Scientist: How does a binder grip a helical surface where greasy side chains lie among arginines? It has to cover the hydrocarbon while leaving the charges water or a partner. That is the problem at this site on an AfsR/SARP family transcriptional regulator from Streptomyces.

Target sequence: PSAKEVLVTAPGGYVLCSGGGRCDVREFERLAGLGYRAMDGGDFAGAARQLGQALGLFSGVVLADVRAGVQVEMEVRRLEEGRLCALDQRIEADLRLGRHRELLAELTVLVARYRNHESLHAQFMLALHRSGRRGEA

Starting minibinder: SGEELEKKILKKAKKLMKKVLKFAEKQSDEDKEVDEDELMELLIEKLAISIELSKNDSSLSEDFKKMMDKMGMEIAEILAPFLN

Colleague: The structures and binding effects here all come from computation rather than measurement. The binder meets the site with its second and third helices. Every residue we number above 100 is the target's, and the rest are the binder's.

Scientist: L83, ending helix 3, rests against L104 and A105. What does L83->F do?

Colleague: It is predicted to destabilize the complex severely. The ring keeps the same neighbours, while M40 shifts from R101 to S131. The binder may sit differently, but the contacts don't explain so large a loss.

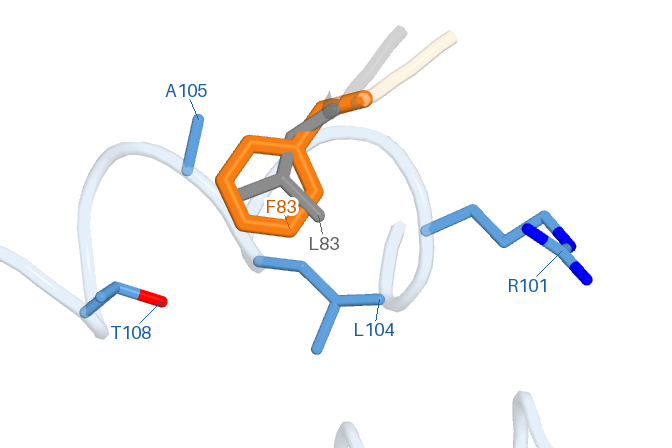
L83->F near R101, L104, A105 and T108, with the old side chain gray, the new one orange and the target blue. Each close-up shows one of several predicted models, with close polar atoms joined by dashes; the text counts only contacts that most of the models share.

Scientist: L43 in helix 2 touches L104, T108, F124 and L128. How about L43->A?

Colleague: That ranks higher and becomes the current lead. Alanine touches only L128, but A80 now reaches A105 and L83 reaches T108. Less bulk may let helix 3 settle against the target.

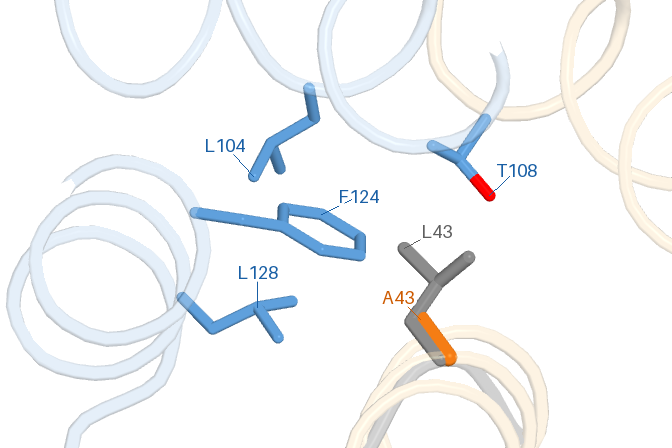
L43->A with L104, T108, F124 and L128.

Scientist: Helix 2's L53 lies against R115. L83 now touches L104, A105 and T108, and its backbone hydrogen-bonds to R101. What about L53->I with L83->Y?

Colleague: The candidate comes out far behind in the prediction. Both keep their nonpolar contacts, but the bond to R101 disappears, as does D57's salt bridge to R115. Either mutation could be responsible.

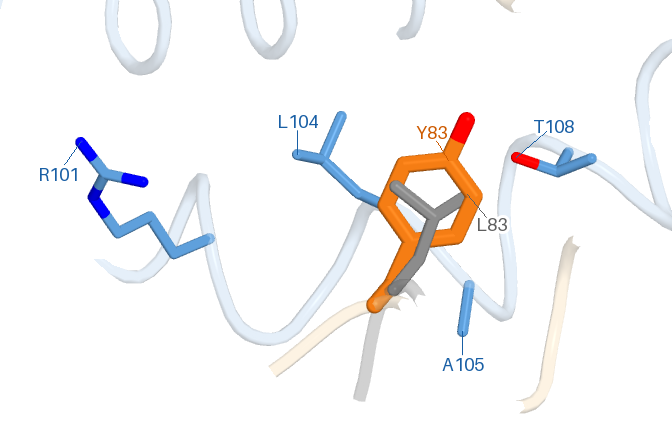
L83->Y with R101, L104, A105 and T108.

Scientist: And L83->Y with M73->V, where helix 3's methionine spans V109, A112 and R113?

Colleague: Far less likely to bind, by the model. Valine falls short of V109, and the bond to R101 is again missing. Tyrosine is the shared suspect, though it never appears alone.

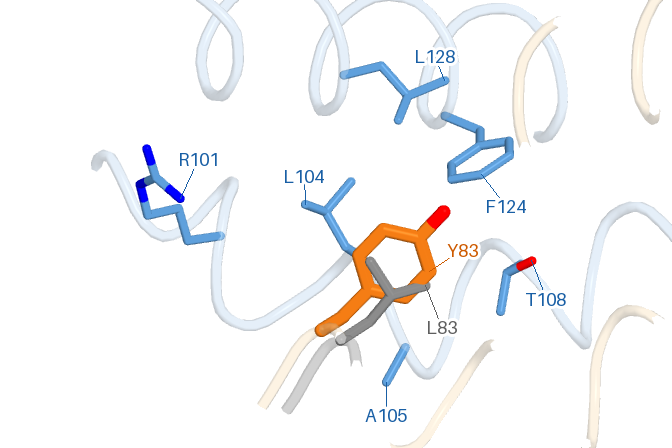
L83->Y with R101, L104, A105, T108, F124 and L128.

Scientist: Take L39->Q, L53->E and L83->I. Helix 2's L39 has no steady target contact, L53 meets R115, and L83 sits by L104 and A105.

Colleague: This ranks much lower, and the model cannot place the binder reliably. Losing two helix-friendly leucines to polar residues could weaken the fold, or branching at 83 could fit poorly.

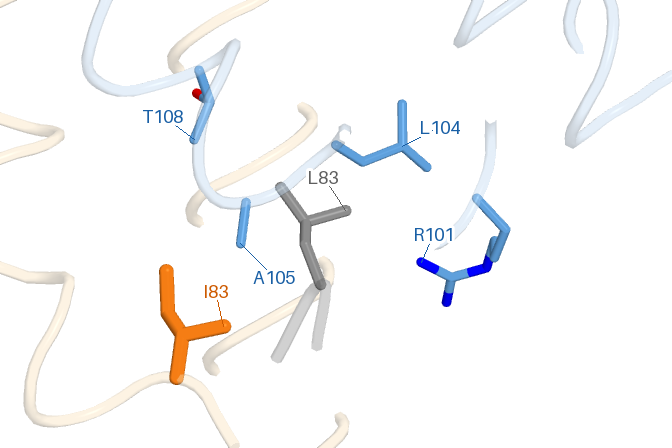
L83->I near R101, L104, A105 and T108, with the variant overlaid on the earlier design's pose.

Scientist: D57 in helix 2 pairs with R115, and G72 in helix 3 grazes A112. What of D57->Q and G72->N?

Colleague: The ranking is essentially unchanged, so the current lead stays. Glutamine hydrogen-bonds to R115 and N116, perhaps making up for the salt bridge. Asparagine still only grazes A112.

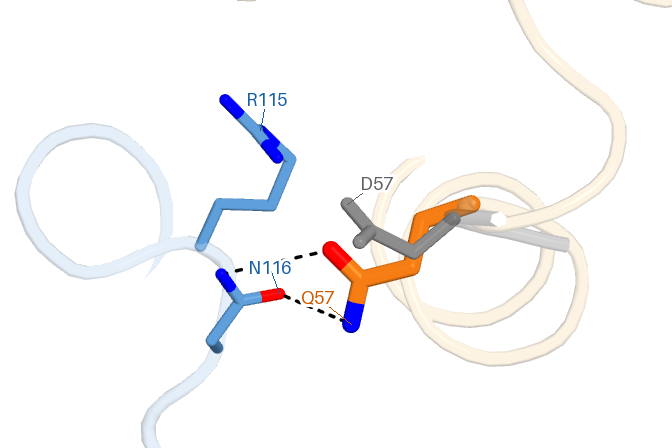
D57->Q with R115 and N116.

Scientist: In helix 2, E41 now lacks a steady partner, and K46 hydrogen-bonds to the backbone of T108. Suppose E41->D and K46->Y?

Colleague: Together they are predicted to stabilize the complex, giving a new current lead. Tyrosine keeps that bond and lays its ring against T108, V111 and F124, while aspartate finds no steady partner. The added burial plausibly helps, but the pair isn't separated.

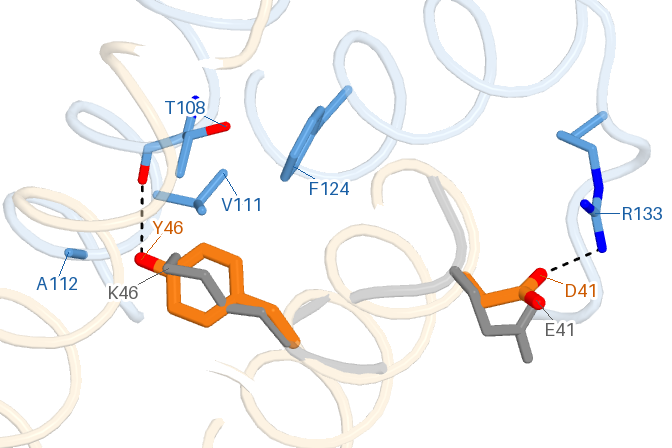
K46->Y and E41->D with T108, V111, A112, F124 and R133.

Scientist: A76 in helix 3 nestles against T108 and V109. How does A76->M fare?

Colleague: It falls far behind in the prediction, with no dependable binding arrangement. The helices probably approach too closely here to admit a long side chain.

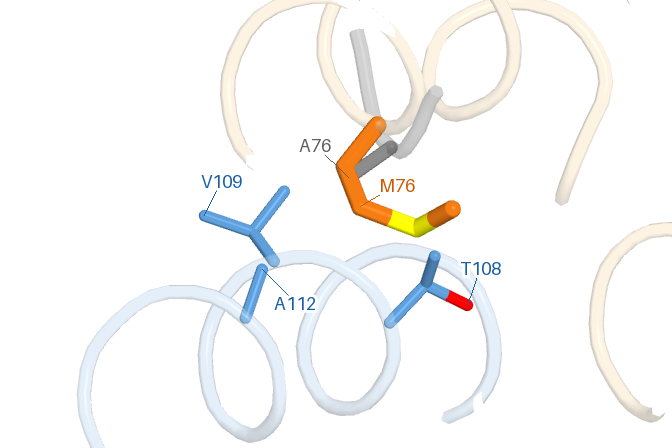
A76->M with T108, V109 and A112.

Scientist: Along helix 2, M40 touches R101 and L104, I44 brushes L128 and R134, and S50 hydrogen-bonds to H121. What about M40->I, I44->F and S50->I?

Colleague: That candidate is more likely to bind, by the model, and takes over as the current lead. I40 meets L128, F44 spreads across M125, L128, H129 and R134, and I50 touches V111 and R115. Broader nonpolar coverage seems to outweigh the lost hydrogen bond, though the credit belongs to the set.

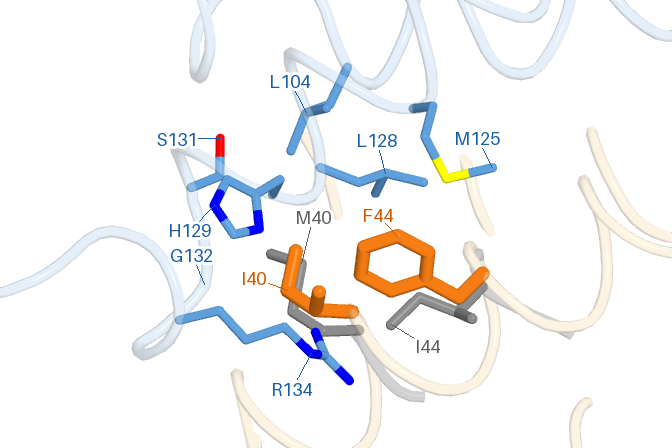
M40->I and I44->F with L104, M125, L128, H129, S131, G132 and R134.

Scientist: E36 in helix 2 forms a salt bridge with R101. What happens with E36->K?

Colleague: The prediction hardly moves, and the current lead stands. Lysine has no steady partner, and L83's bond to R101 goes too. Exposed pairs often contribute little, since water competes for both charges.

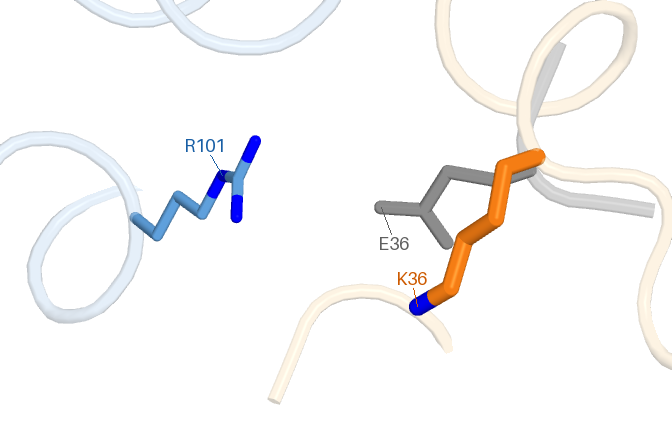
E36->K with R101.

Scientist: Y46 bonds to T108 and touches V111 and F124. And Y46->G?

Colleague: It ranks about level and isn't kept. Glycine makes no steady contact, but L47 gains V111 and I50 gains A112. Neighbours may compensate, so the ring appears dispensable in this design.

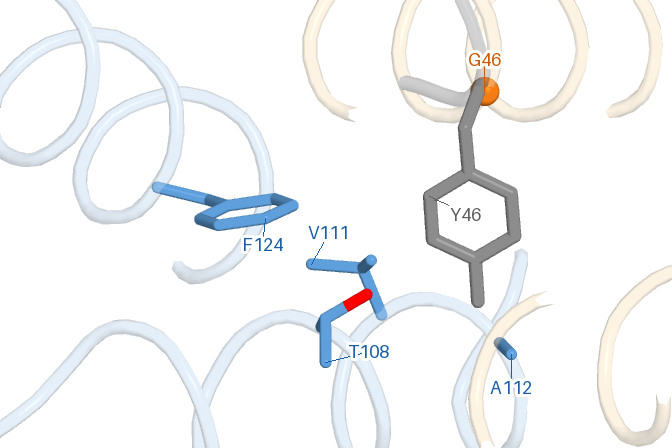
Y46->G with T108, V111, A112 and F124.

Scientist: A43 touches L128. What does A43->S change?

Colleague: Little in predicted stability, so alanine stays. Serine keeps that contact, suggesting that small size matters more here than greasiness.

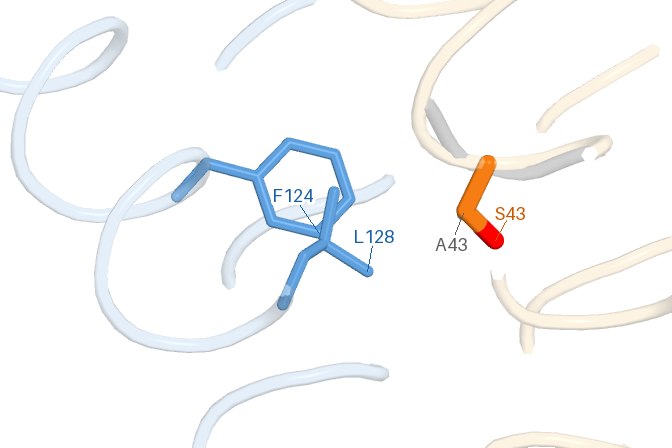
A43->S with F124 and L128.

Scientist: What about L53->I alone, where leucine lies along R115?

Colleague: It comes out even in the prediction and isn't adopted. Isoleucine also meets R115, so either shape seems to serve. That adds suspicion to Y83 in their earlier pairing, although the background differs.

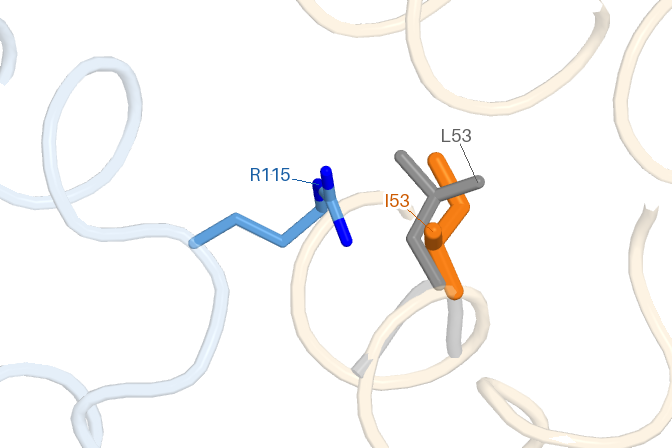
L53->I with R115.

Scientist: F44 covers M125, L128, H129 and R134, and I51 in helix 2 touches H121. How do F44->Q and I51->Q do?

Colleague: About as likely to bind, by the model, so we keep the current lead. Q44 retains only L128, Q51 stays by H121, and I50 gains H121. The remaining nonpolar contacts may suffice.

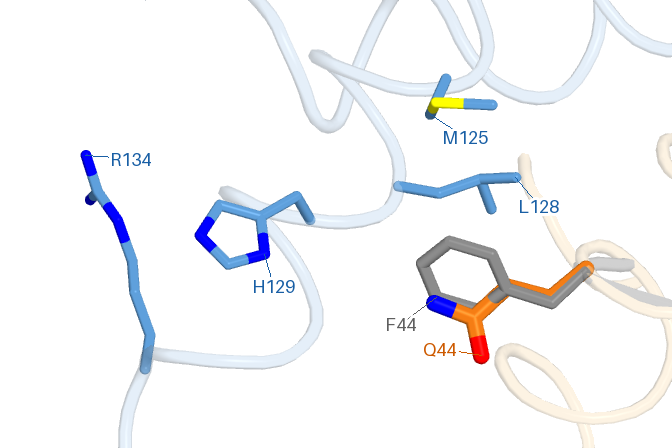
F44->Q with M125, L128, H129 and R134.

Scientist: Consider E3->K, I51->M and L83->F. Helix 1's E3 has no steady target contact, I51 meets H121, and L83 holds R101, L104 and A105.

Colleague: They rank about the same, and none is carried forward. K3 stays unengaged, M51 adds M125, and F83 keeps L104 and A105 without the bond to R101. Phenylalanine's earlier penalty evidently depends on context, and either the remodelled helix 2 or the accompanying mutations might offset it.

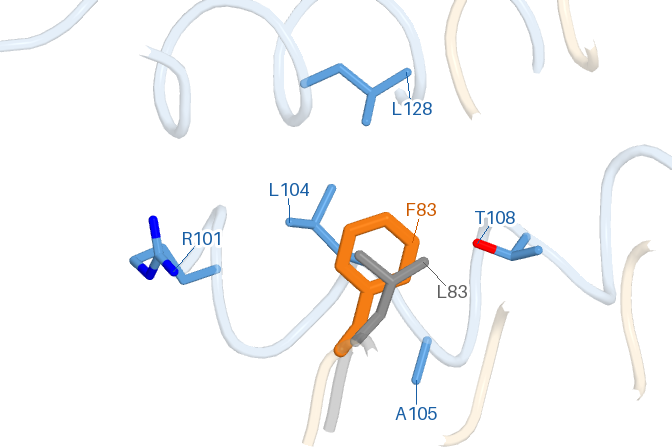
L83->F with R101, L104, A105, T108 and L128.

Scientist: M73 spans V109, A112 and R113. And M73->W?

Colleague: Predicted stability is similar, so methionine remains. Tryptophan touches V109 and A112 but loses R113. There seems to be room for bulk, without any reward for it.

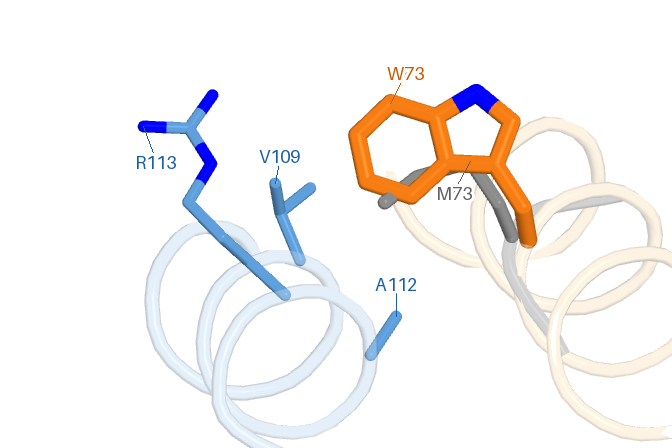
M73->W with V109, A112 and R113.

Scientist: A43 touches L128, helix 2's L47 lies against H121, F124 and M125, and L83 against L104 and A105. What about A43->S, L47->A and L83->K?

Colleague: The combination is predicted to destabilize the complex greatly, leaving the binder's placement uncertain. Serine alone is tolerated, so the likelier causes are a cavity at 47, a charge beside L104, or both.

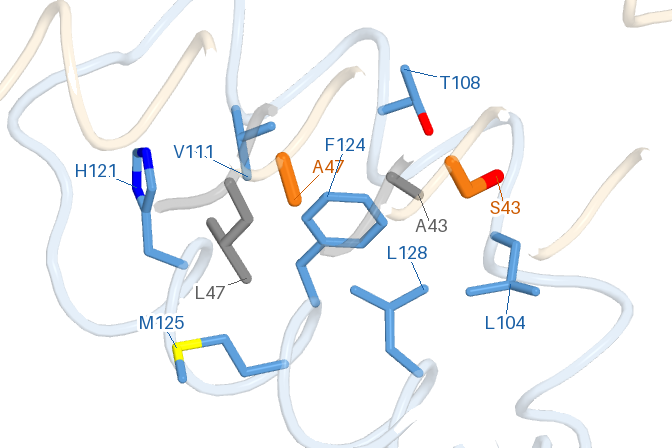
L47->A and A43->S with L104, T108, V111, H121, F124, M125 and L128.

Scientist: Which design is best overall?

Colleague: The current lead, carrying M40->I, E41->D, L43->A, I44->F, K46->Y and S50->I. It ranks far above the start, and its interface is confidently predicted.

Final sequence: SGEELEKKILKKAKKLMKKVLKFAEKQSDEDKEVDEDELIDLAFEYLAIIIELSKNDSSLSEDFKKMMDKMGMEIAEILAPFLN

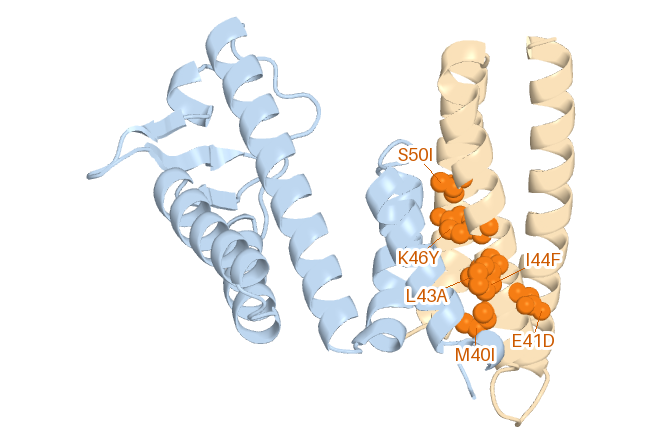
The whole final complex, with the target pale blue, the binder pale orange and side chains that differ from the start as orange spheres.

Scientist: So what does this target want from a binder?

Colleague: The predictions favor nonpolar coverage of V111, F124, M125 and L128 by helix 2, with a small residue at 43. Leucine at 47 looks worth keeping, though it is never changed alone. Isoleucines at 40 and 50 and rings at 44 and 46 arrive in improving combinations, yet either ring can be lost at little predicted cost.

On helix 3, they favor alanine at 76 against T108 and V109, a sizeable nonpolar residue at 73, and leucine at 83 against L104 and A105. At the edges, E36 pairs with R101, D41 with R134, and D57 and D69 with R115, although the charges at 36 and 57 appear replaceable. The things to avoid are bulk at 43 or 76 and, with less certainty, shrinking L47 or replacing L83.